# Substitutions in a minibinder against a Pseudomonas DUF4145 protein

A methionine, set on a helix among small and charged residues, lay in the midst of the binding site on the target, a DUF4145 domain-containing protein from Pseudomonas. The binder was a helical minibinder of 63 residues. All structures and changes in binding described here were computed, and none was measured.

Target sequence: MKIDHWHSDYGDVDPELYPPRISRKAPDWLWNLPSDWWSLMREIYGALHANSRRLAVMGSRTVIDLYLTEAVGNGGSFKERLDRLVSSGQLAPDDRSTLNAALEAGNAAAHRGHTPNASDLSAVMDIVEHLLHKFVLKRRADSLQKNIPARNHK

Starting binder: NSYDLSKMSDPERMTLIMRILAKAGSEKLTDEEMKKLNEAFDDDFDTFMKAVDSFLKKVLSSQ

The two are predicted to dock like this:
């Protein structure tokens, strides 16, 4: 079934002149975030969809900082708080290295007026979604322990 | 009143600046403004949010 051209309303778009948009779909569980966090994530996905990659990087770095404040507090530099997140077992060292490399690449691109690499931005979004999913699951687990019902749990 | 920043949470302020910059296009950011935001980000979150707040006040007051 071939209706993407008709649905997209772009006609004869040349990919070399108009680089593809990053069509990353928001996971369903994002709805369980606090509403202001969810709104920020919507802006990040919107920026990806509009191919505004610099804004997506800036938003993603901000979401990571918000997560860090919840997970390990707001004391210290961004790097120091990432180190505490790894030390607490909440972020794998390989994921920290990937995140740092991808965000540094995004910063370098912004500095020199270059567009961030789609692959690096995809890696950042994977890590962001991973951290936020853990955040949502932790809140859900805390709620379940608080309200352990006799019916379904021993 | 869209410029009462003192009543907005950090995610709300960040959402607002992203909407403003998206409307103006990412090419409309001055290199100096982006550099200041990136430098503040490397310090601590409170410093970064103060930089965001300062930028928002300038953009909103120019409207």
């Amino acid at each position: 079934m071939k209706i993407d051209h008709w649905h997209s309303d772009y006609g004869d778009v040349d990919p070399e002149l108009y680089p593809p948009r990053i069509s990353r779909k928001a996971p369903d569980w994002l709805w369980n975030l606090p509403s202001d966090w969810w709104s920020l994530m919507r802006e990040i996905y919107g920026a990806l969809h509009a191919n505004s990659r610099r804004l997506a990087v800036m938003g993603s770095r901000t979401v990571i900082d918000l997560y860090l404040t919840e997970a390990v507090g707001n004391g210290g530099s961004f790097k120091e708080r990432l180190d505490r997140l790894v030390s607490s077992g909440q972020l794998a060292p390989d994921d920290r290295s990937t995140l740092n490399a991808a965000l540094e690449a995004g910063n370098a691109a912004a500095h020199r007026g270059h567009t961030p690499n789609a692959s690096d931005l995809s890696a950042v979004m994977d890590i962001v979604e991973h951290l936020l999913h853990k955040f949502v699951l932790k809140r859900r687990a805390d709620s379940l322990q608080k309200n352990i019902p006799a019916r379904n749990h021993k | 009143n869209s410029y009462d920043l003192s009543k907005m949470s950090d995610p709300e302020r960040m959402t607002l600046i992203m909407r403003i910059l998206a409307k103006a296009g990412s090419e409309k950011l001055t290199d100096e403004e982006m550099k200041k935001l990136n430098e503040a980000f490397d310090d601590d979150f409170d410093t970064f949010m103060k930089a965001v707040d300062s930028f928002l006040k300038k953009v909103l007051s120019s409207q």

At the start, the binder's first helix lay across the target's Leu40, Glu43, Leu55 and Met58. Binder Phe41 rested against target Arg61, and binder Phe45 against target Asp65 and Leu66. Each trial made substitutions in the best design so far, initially this starting binder.

## Trial 1: threonine 15 to asparagine and arginine 19 to tyrosine

In terms of binding, Asn15 and Tyr19 presumably made the binder far inferior to the starting design. Both original first-helix residues had touched target Glu43, the arginine through a salt bridge. The variant could not be placed reliably on the target, leaving its contacts and each substitution's share unknown. It was discarded.

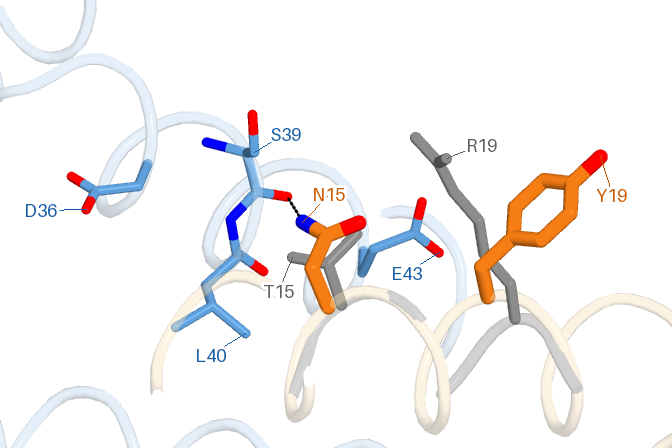
Threonine 15 to asparagine and arginine 19 to tyrosine near target Leu40 and Glu43, with old side chains gray, new ones orange and target residues blue. Only one of the repeated predictions is pictured each time, with dashes for its possible hydrogen bonds; the text counts only contacts that most of the models share.

## Trial 2: proline 11 to alanine and asparagine 38 to glutamate

The binder with Ala11 and Glu38 was predicted to outbind the starting design. Early in the first helix, Pro11 had touched target Asp36 and Leu66, whereas alanine met Asp36 and Trp37. In the second helix, Asn38 had only grazed target Asn107 and Ala110, whereas glutamate formed a salt bridge with target Arg54. Either change could have helped, and both were carried forward.

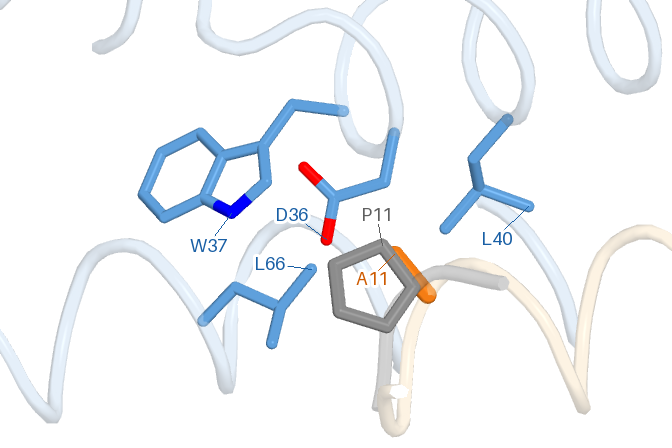
Proline 11 to alanine beside target Asp36, Trp37, Leu40 and Leu66.

## Trial 3: glutamate 12 to asparagine and alanine 40 to valine

Asn12 and Val40 together gave predicted parity with the best design so far. Asparagine largely withdrew from target Asp36, which Glu12 had touched, while valine brushed target Arg61 from a previously unengaged second-helix position. Binder Asp42 also gained a backbone hydrogen bond with target Phe78 and a salt bridge with target Lys79, to no evident benefit. Neither substitution was kept.

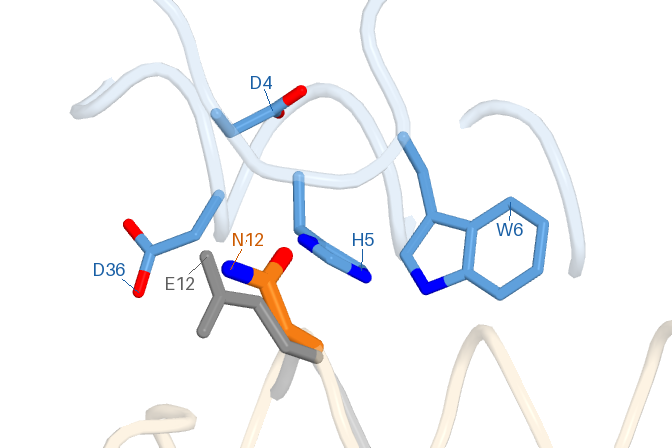
Glutamate 12 to asparagine near target Trp6 and Asp36.

## Trial 4: leucine 37 to methionine and glutamate 38 to leucine

According to the prediction, the Met37 and Leu38 variant bound much like the best design so far. Methionine preserved the second helix's contact with target Met58. Leu38 exchanged the salt bridge to target Arg54 for contacts with target Met58 and Ala110, so nonpolar packing may have been an adequate replacement. The pair was not adopted.

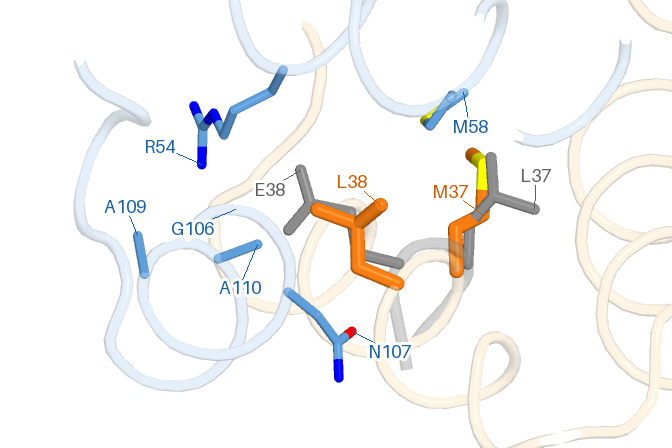
Leucine 37 to methionine and glutamate 38 to leucine near target Arg54, Met58 and Ala110.

## Trial 5: glutamate 38 to alanine

With Ala38, predicted affinity stayed about where it was. The salt bridge to target Arg54 disappeared, and the residue instead touched target His111 and hydrogen-bonded through its backbone to target Asn107. Binder Thr15 also lost its hydrogen bond to the backbone of target Leu40. The salt bridge therefore seemed dispensable, which hinted, without proving, that Ala11 had mattered more in trial 2. Glu38 was retained.

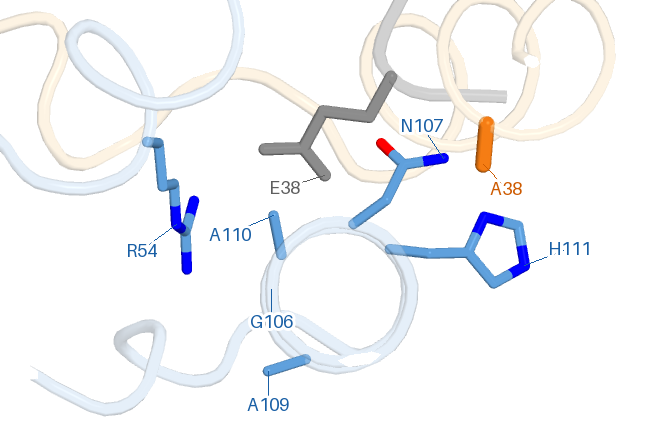
Glutamate 38 to alanine near target Arg54, Asn107 and His111.

## Trial 6: leucine 21 to phenylalanine and glutamate 38 to aspartate

Phe21 and Asp38 presumably left the binder on par with the best design so far. The first-helix phenylalanine kept leucine's contact with target Leu55 and also reached target Met58. The shorter acid still paired with target Arg54 and added a backbone hydrogen bond to target Asn107. Both positions appeared to allow some variation in size, and the pair was set aside.

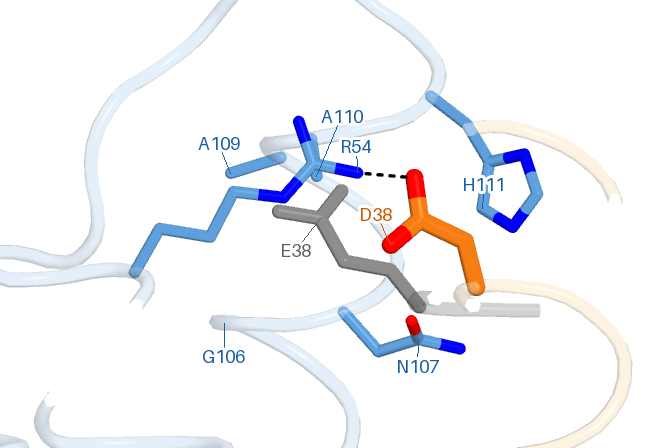
Glutamate 38 to aspartate near target Arg54 and Asn107.

## Trial 7: arginine 19 to lysine

The binder with Lys19 roughly matched the best design so far in the prediction. Lysine still lay against target Glu43 but lacked arginine's salt bridge. A long, positive side chain near this acid may have been sufficient without close pairing. Arg19 stayed.

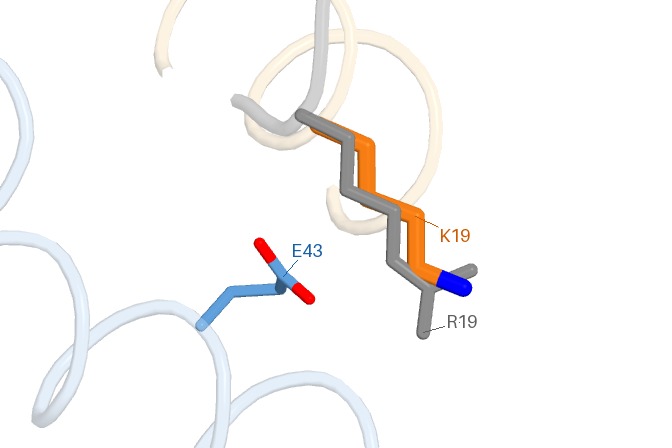
Arginine 19 to lysine beside target Glu43.

## Trial 8: glutamate 12 to lysine and phenylalanine 45 to tyrosine

Lys12 and Tyr45 brought a predicted loss of affinity. Lysine touched target Asp36 as glutamate had, with no salt bridge despite the opposite charges. In the third helix, Phe45 had contacted target Thr62, Asp65 and Leu66, but tyrosine retained only Asp65. The added hydroxyl may have displaced the ring, although a cost from lysine could not be excluded. Both were dropped.

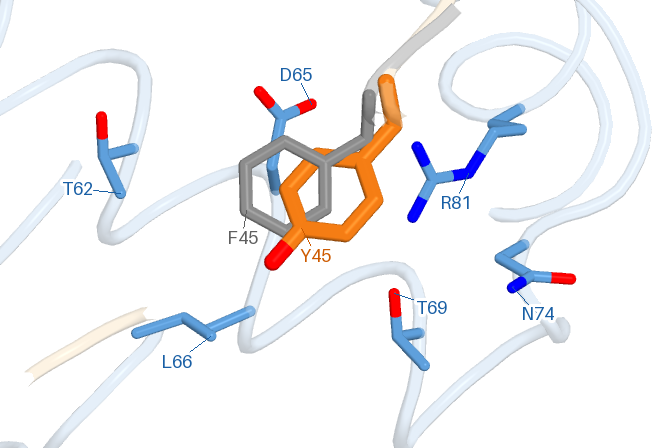
Phenylalanine 45 to tyrosine near target Thr62, Asp65 and Leu66.

## Trial 9: alanine 22 to leucine

According to the prediction, the Leu22 variant bound better than the best design so far. From late in the first helix, alanine had scarcely reached target Leu55, whereas leucine settled against both Leu55 and target Ala47. The longer side chain probably buried nonpolar surface that alanine had left uncovered. This substitution was carried forward.

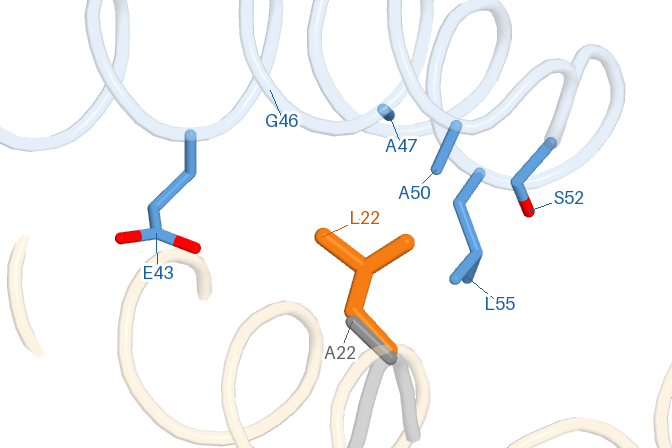
Alanine 22 to leucine beside target Ala47 and Leu55.

## Trial 10: methionine 18 to arginine and leucine 37 to phenylalanine

With Arg18 and Phe37, predicted affinity fell sharply. Met18 had nestled among target Glu43, Ile44, Leu55 and Gly59, and Leu37 had rested on target Met58. No trustworthy complex emerged for the variant. Burying a charge in methionine's largely nonpolar pocket was a plausible cause, though the bulkier Phe37 may have contributed. Neither was kept.

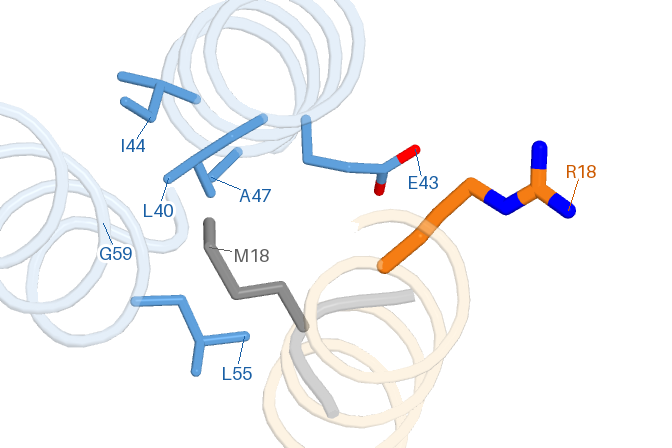
Methionine 18 to arginine, with the variant laid onto the earlier design's pose, among target Glu43, Ile44, Leu55 and Gly59.

## Trial 11: leucine 22 to alanine and phenylalanine 45 to valine

In terms of binding, Ala22 and Val45 presumably made the binder inferior to the best design so far. Alanine gave up target Ala47 and most of the contact with target Leu55. Valine, like tyrosine earlier, kept target Asp65 but lost Thr62 and Leu66. Undoing trial 9 could alone have explained the decline, so valine's own cost was uncertain. The variant was discarded.

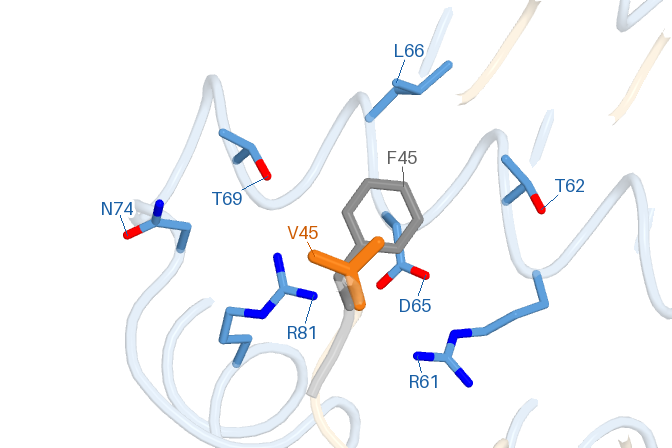
Phenylalanine 45 to valine near target Thr62, Asp65 and Leu66.

## Trial 12: alanine 11 to valine and leucine 22 to phenylalanine

The binder with Val11 and Phe22 was predicted to underperform the best design so far by a wide margin. Valine kept target Asp36 but traded Trp37 for Leu66, and phenylalanine added target Glu43 to leucine's contacts. Binder Asp42 gained a salt bridge with target Arg61, but binder Ser9 and Glu12 lost target Asp36, and binder Met14 lost target Met58. Extra bulk at either end may have unseated the first helix. Both were rejected.

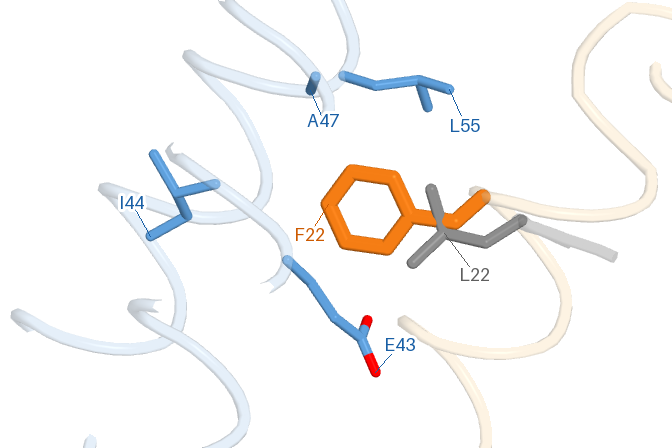
Leucine 22 to phenylalanine, with the old binder laid onto the new pose, near target Glu43, Ala47 and Leu55.

## Trial 13: glutamate 39 to leucine and aspartate 42 to glutamine

Leu39 and Gln42 yielded essentially no change in predicted affinity. Leucine reached target Ala110 and His111 from a second-helix position that had lacked a stable partner. In the following loop, glutamine removed a negative charge near target Glu104 and touched target Asn107. Binder Ala11 lost target Trp37, and the apparent gains brought no net advantage. Neither substitution was adopted.

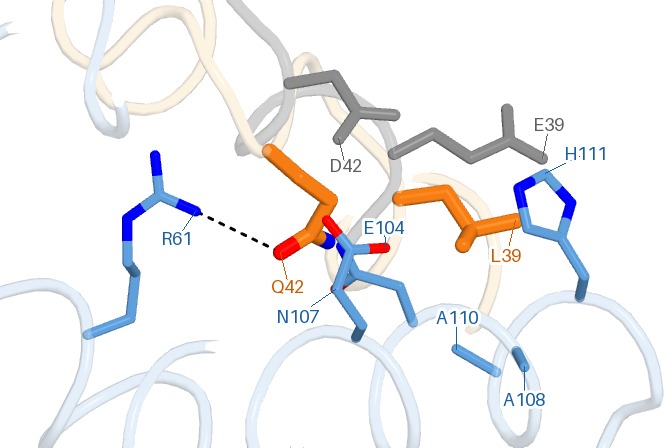
Glutamate 39 to leucine and aspartate 42 to glutamine near target Glu104, Asn107, Ala110 and His111.

## Trial 14: aspartate 42 to glutamate and aspartate 46 to tryptophan

According to the prediction, the Glu42 and Trp46 variant bound far worse than the best design so far. Glutamate hydrogen-bonded to target His111, while the third-helix tryptophan found no lasting contact where aspartate had grazed target Asn74. Binder Phe41 lost a backbone hydrogen bond to target Arg61, suggesting a disturbance around the loop, but the contacts did not fully explain so large a loss. Both aspartates stayed.

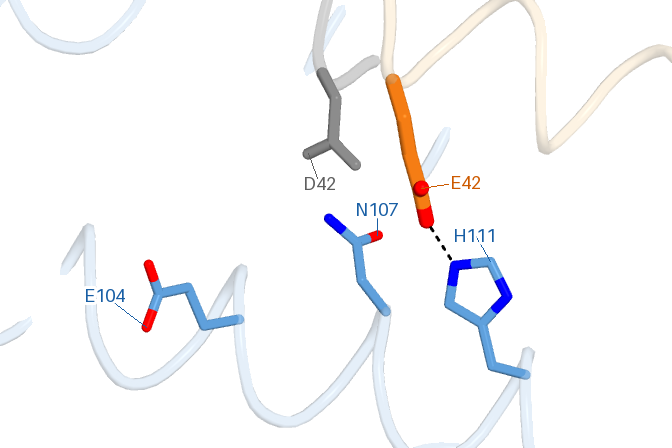
Aspartate 42 to glutamate near target Glu104, Asn107 and His111.

## Trial 15: methionine 18 to glutamate and arginine 19 to leucine

With Glu18 and Leu19, computed affinity dropped steeply, and the binder had no dependable placement. The pair put an acid in methionine's pocket beside target Glu43 and removed the arginine that had paired with that residue. Poor burial and charge repulsion were plausible causes, though the two substitutions could not be separated. Both were discarded.

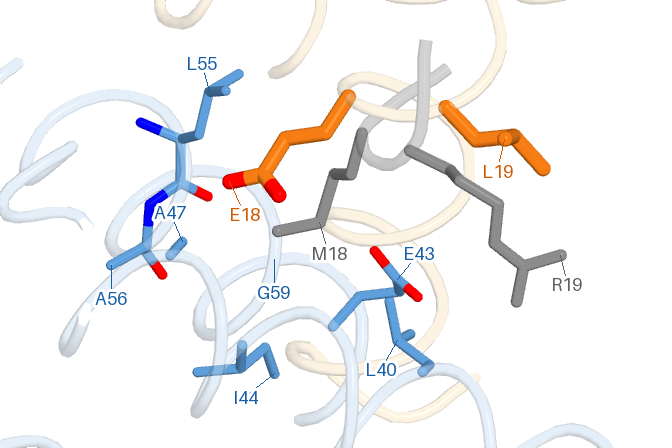
Methionine 18 to glutamate and arginine 19 to leucine, with the variant laid onto the earlier design's pose, near target Glu43, Ile44 and Leu55.

## Trial 16: aspartate 10 to lysine and aspartate 31 to glutamate

Lys10 and Glu31 presumably made the binder superior to the best design so far. At the start of the first helix, lysine only skimmed target Leu66, as aspartate had. In the second helix, glutamate preserved the salt bridge to target Arg54, while binder Ala11 lost target Trp37. These contacts did not explain the gain, although lysine may have complemented the acidic surface around target Asp36. Both were carried forward.

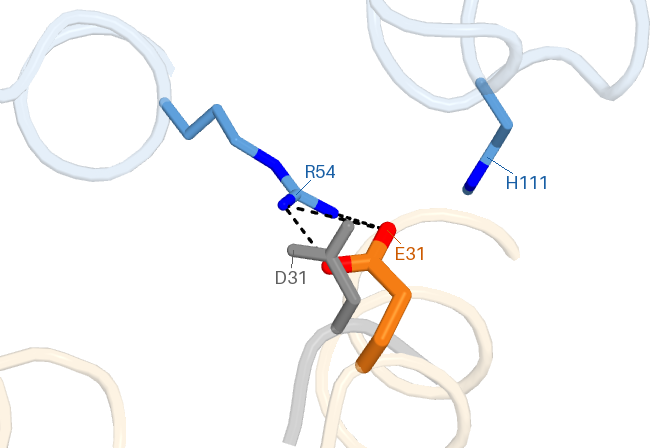
Aspartate 31 to glutamate near target Arg54 and His111.

## Trial 17: serine 9 to leucine and aspartate 46 to leucine

The binder with Leu9 and Leu46 was predicted to fall far short of the best design so far. Ser9, just before the first helix, had hydrogen-bonded to target Asp36, and Asp46 to target Asn74. Neither leucine side chain could form such a bond or found a stable contact. The binder shifted, gaining contacts with target Ser52 and Leu55 while binder Thr15 lost target Ser39 and Leu40. One or both polar residues had probably helped position it, and both were retained.

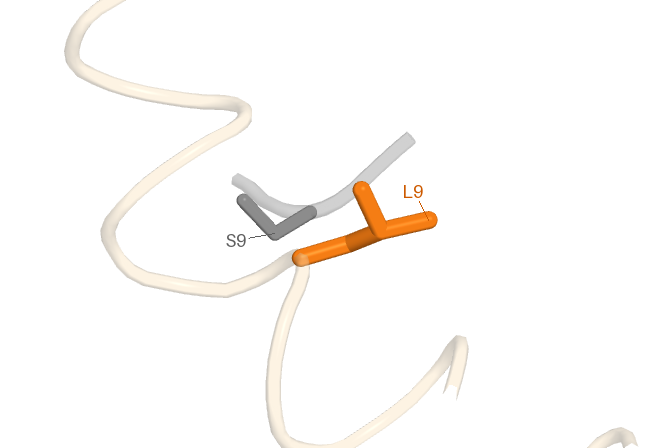
Serine 9 to leucine, with the old binder laid onto the new pose and no target residue close enough to be drawn.

## The final design and the target's preferences

The best design overall came from trial 16 and carried Lys10, Ala11, Leu22, Glu31 and Glu38. It had a confidently modelled interface and was predicted to bind far better than the starting binder.

Final binder: NSYDLSKMSKAERMTLIMRILLKAGSEKLTEEEMKKLEEAFDDDFDTFMKAVDSFLKKVLSSQ

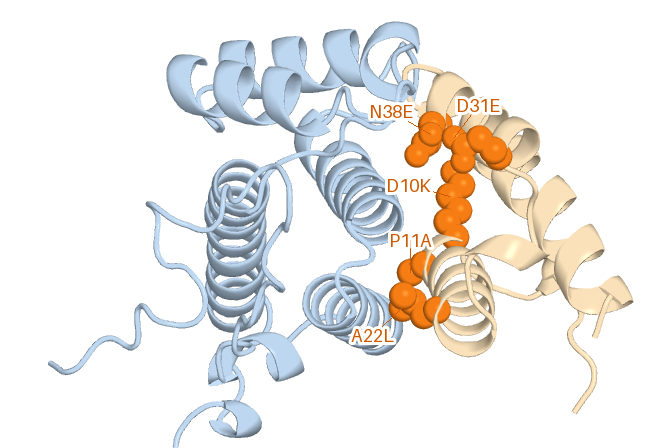
The whole final complex, with the target pale blue, the binder pale orange and side chains that differ from the start as orange spheres.

The predictions favored a nonpolar core of binder Met14, Met18, Leu21, Leu22 and Leu37 over target Leu40, Ile44, Ala47, Leu55 and Met58, with leucine at 22 the only gain traced to a single substitution. Beside this core, binder Phe41 met target Arg61, Phe78 and Leu103, and binder Phe45 met target Thr62, Asp65 and Leu66.

Around the edge, the favored design had a small residue at binder position 11, Ser9 bonded to target Asp36, Thr15 to the backbone of target Leu40, and Asp46 to target Asn74. It also placed a basic residue at 19 by target Glu43 and an acid at 31 by target Arg54, whereas position 38 tolerated acidic, small or nonpolar side chains.

On the evidence of paired substitutions, the predictions favored avoiding charge at binder position 18, tyrosine or valine at 45, added bulk at 11 and 22 together, and large nonpolar residues at 9 and 46.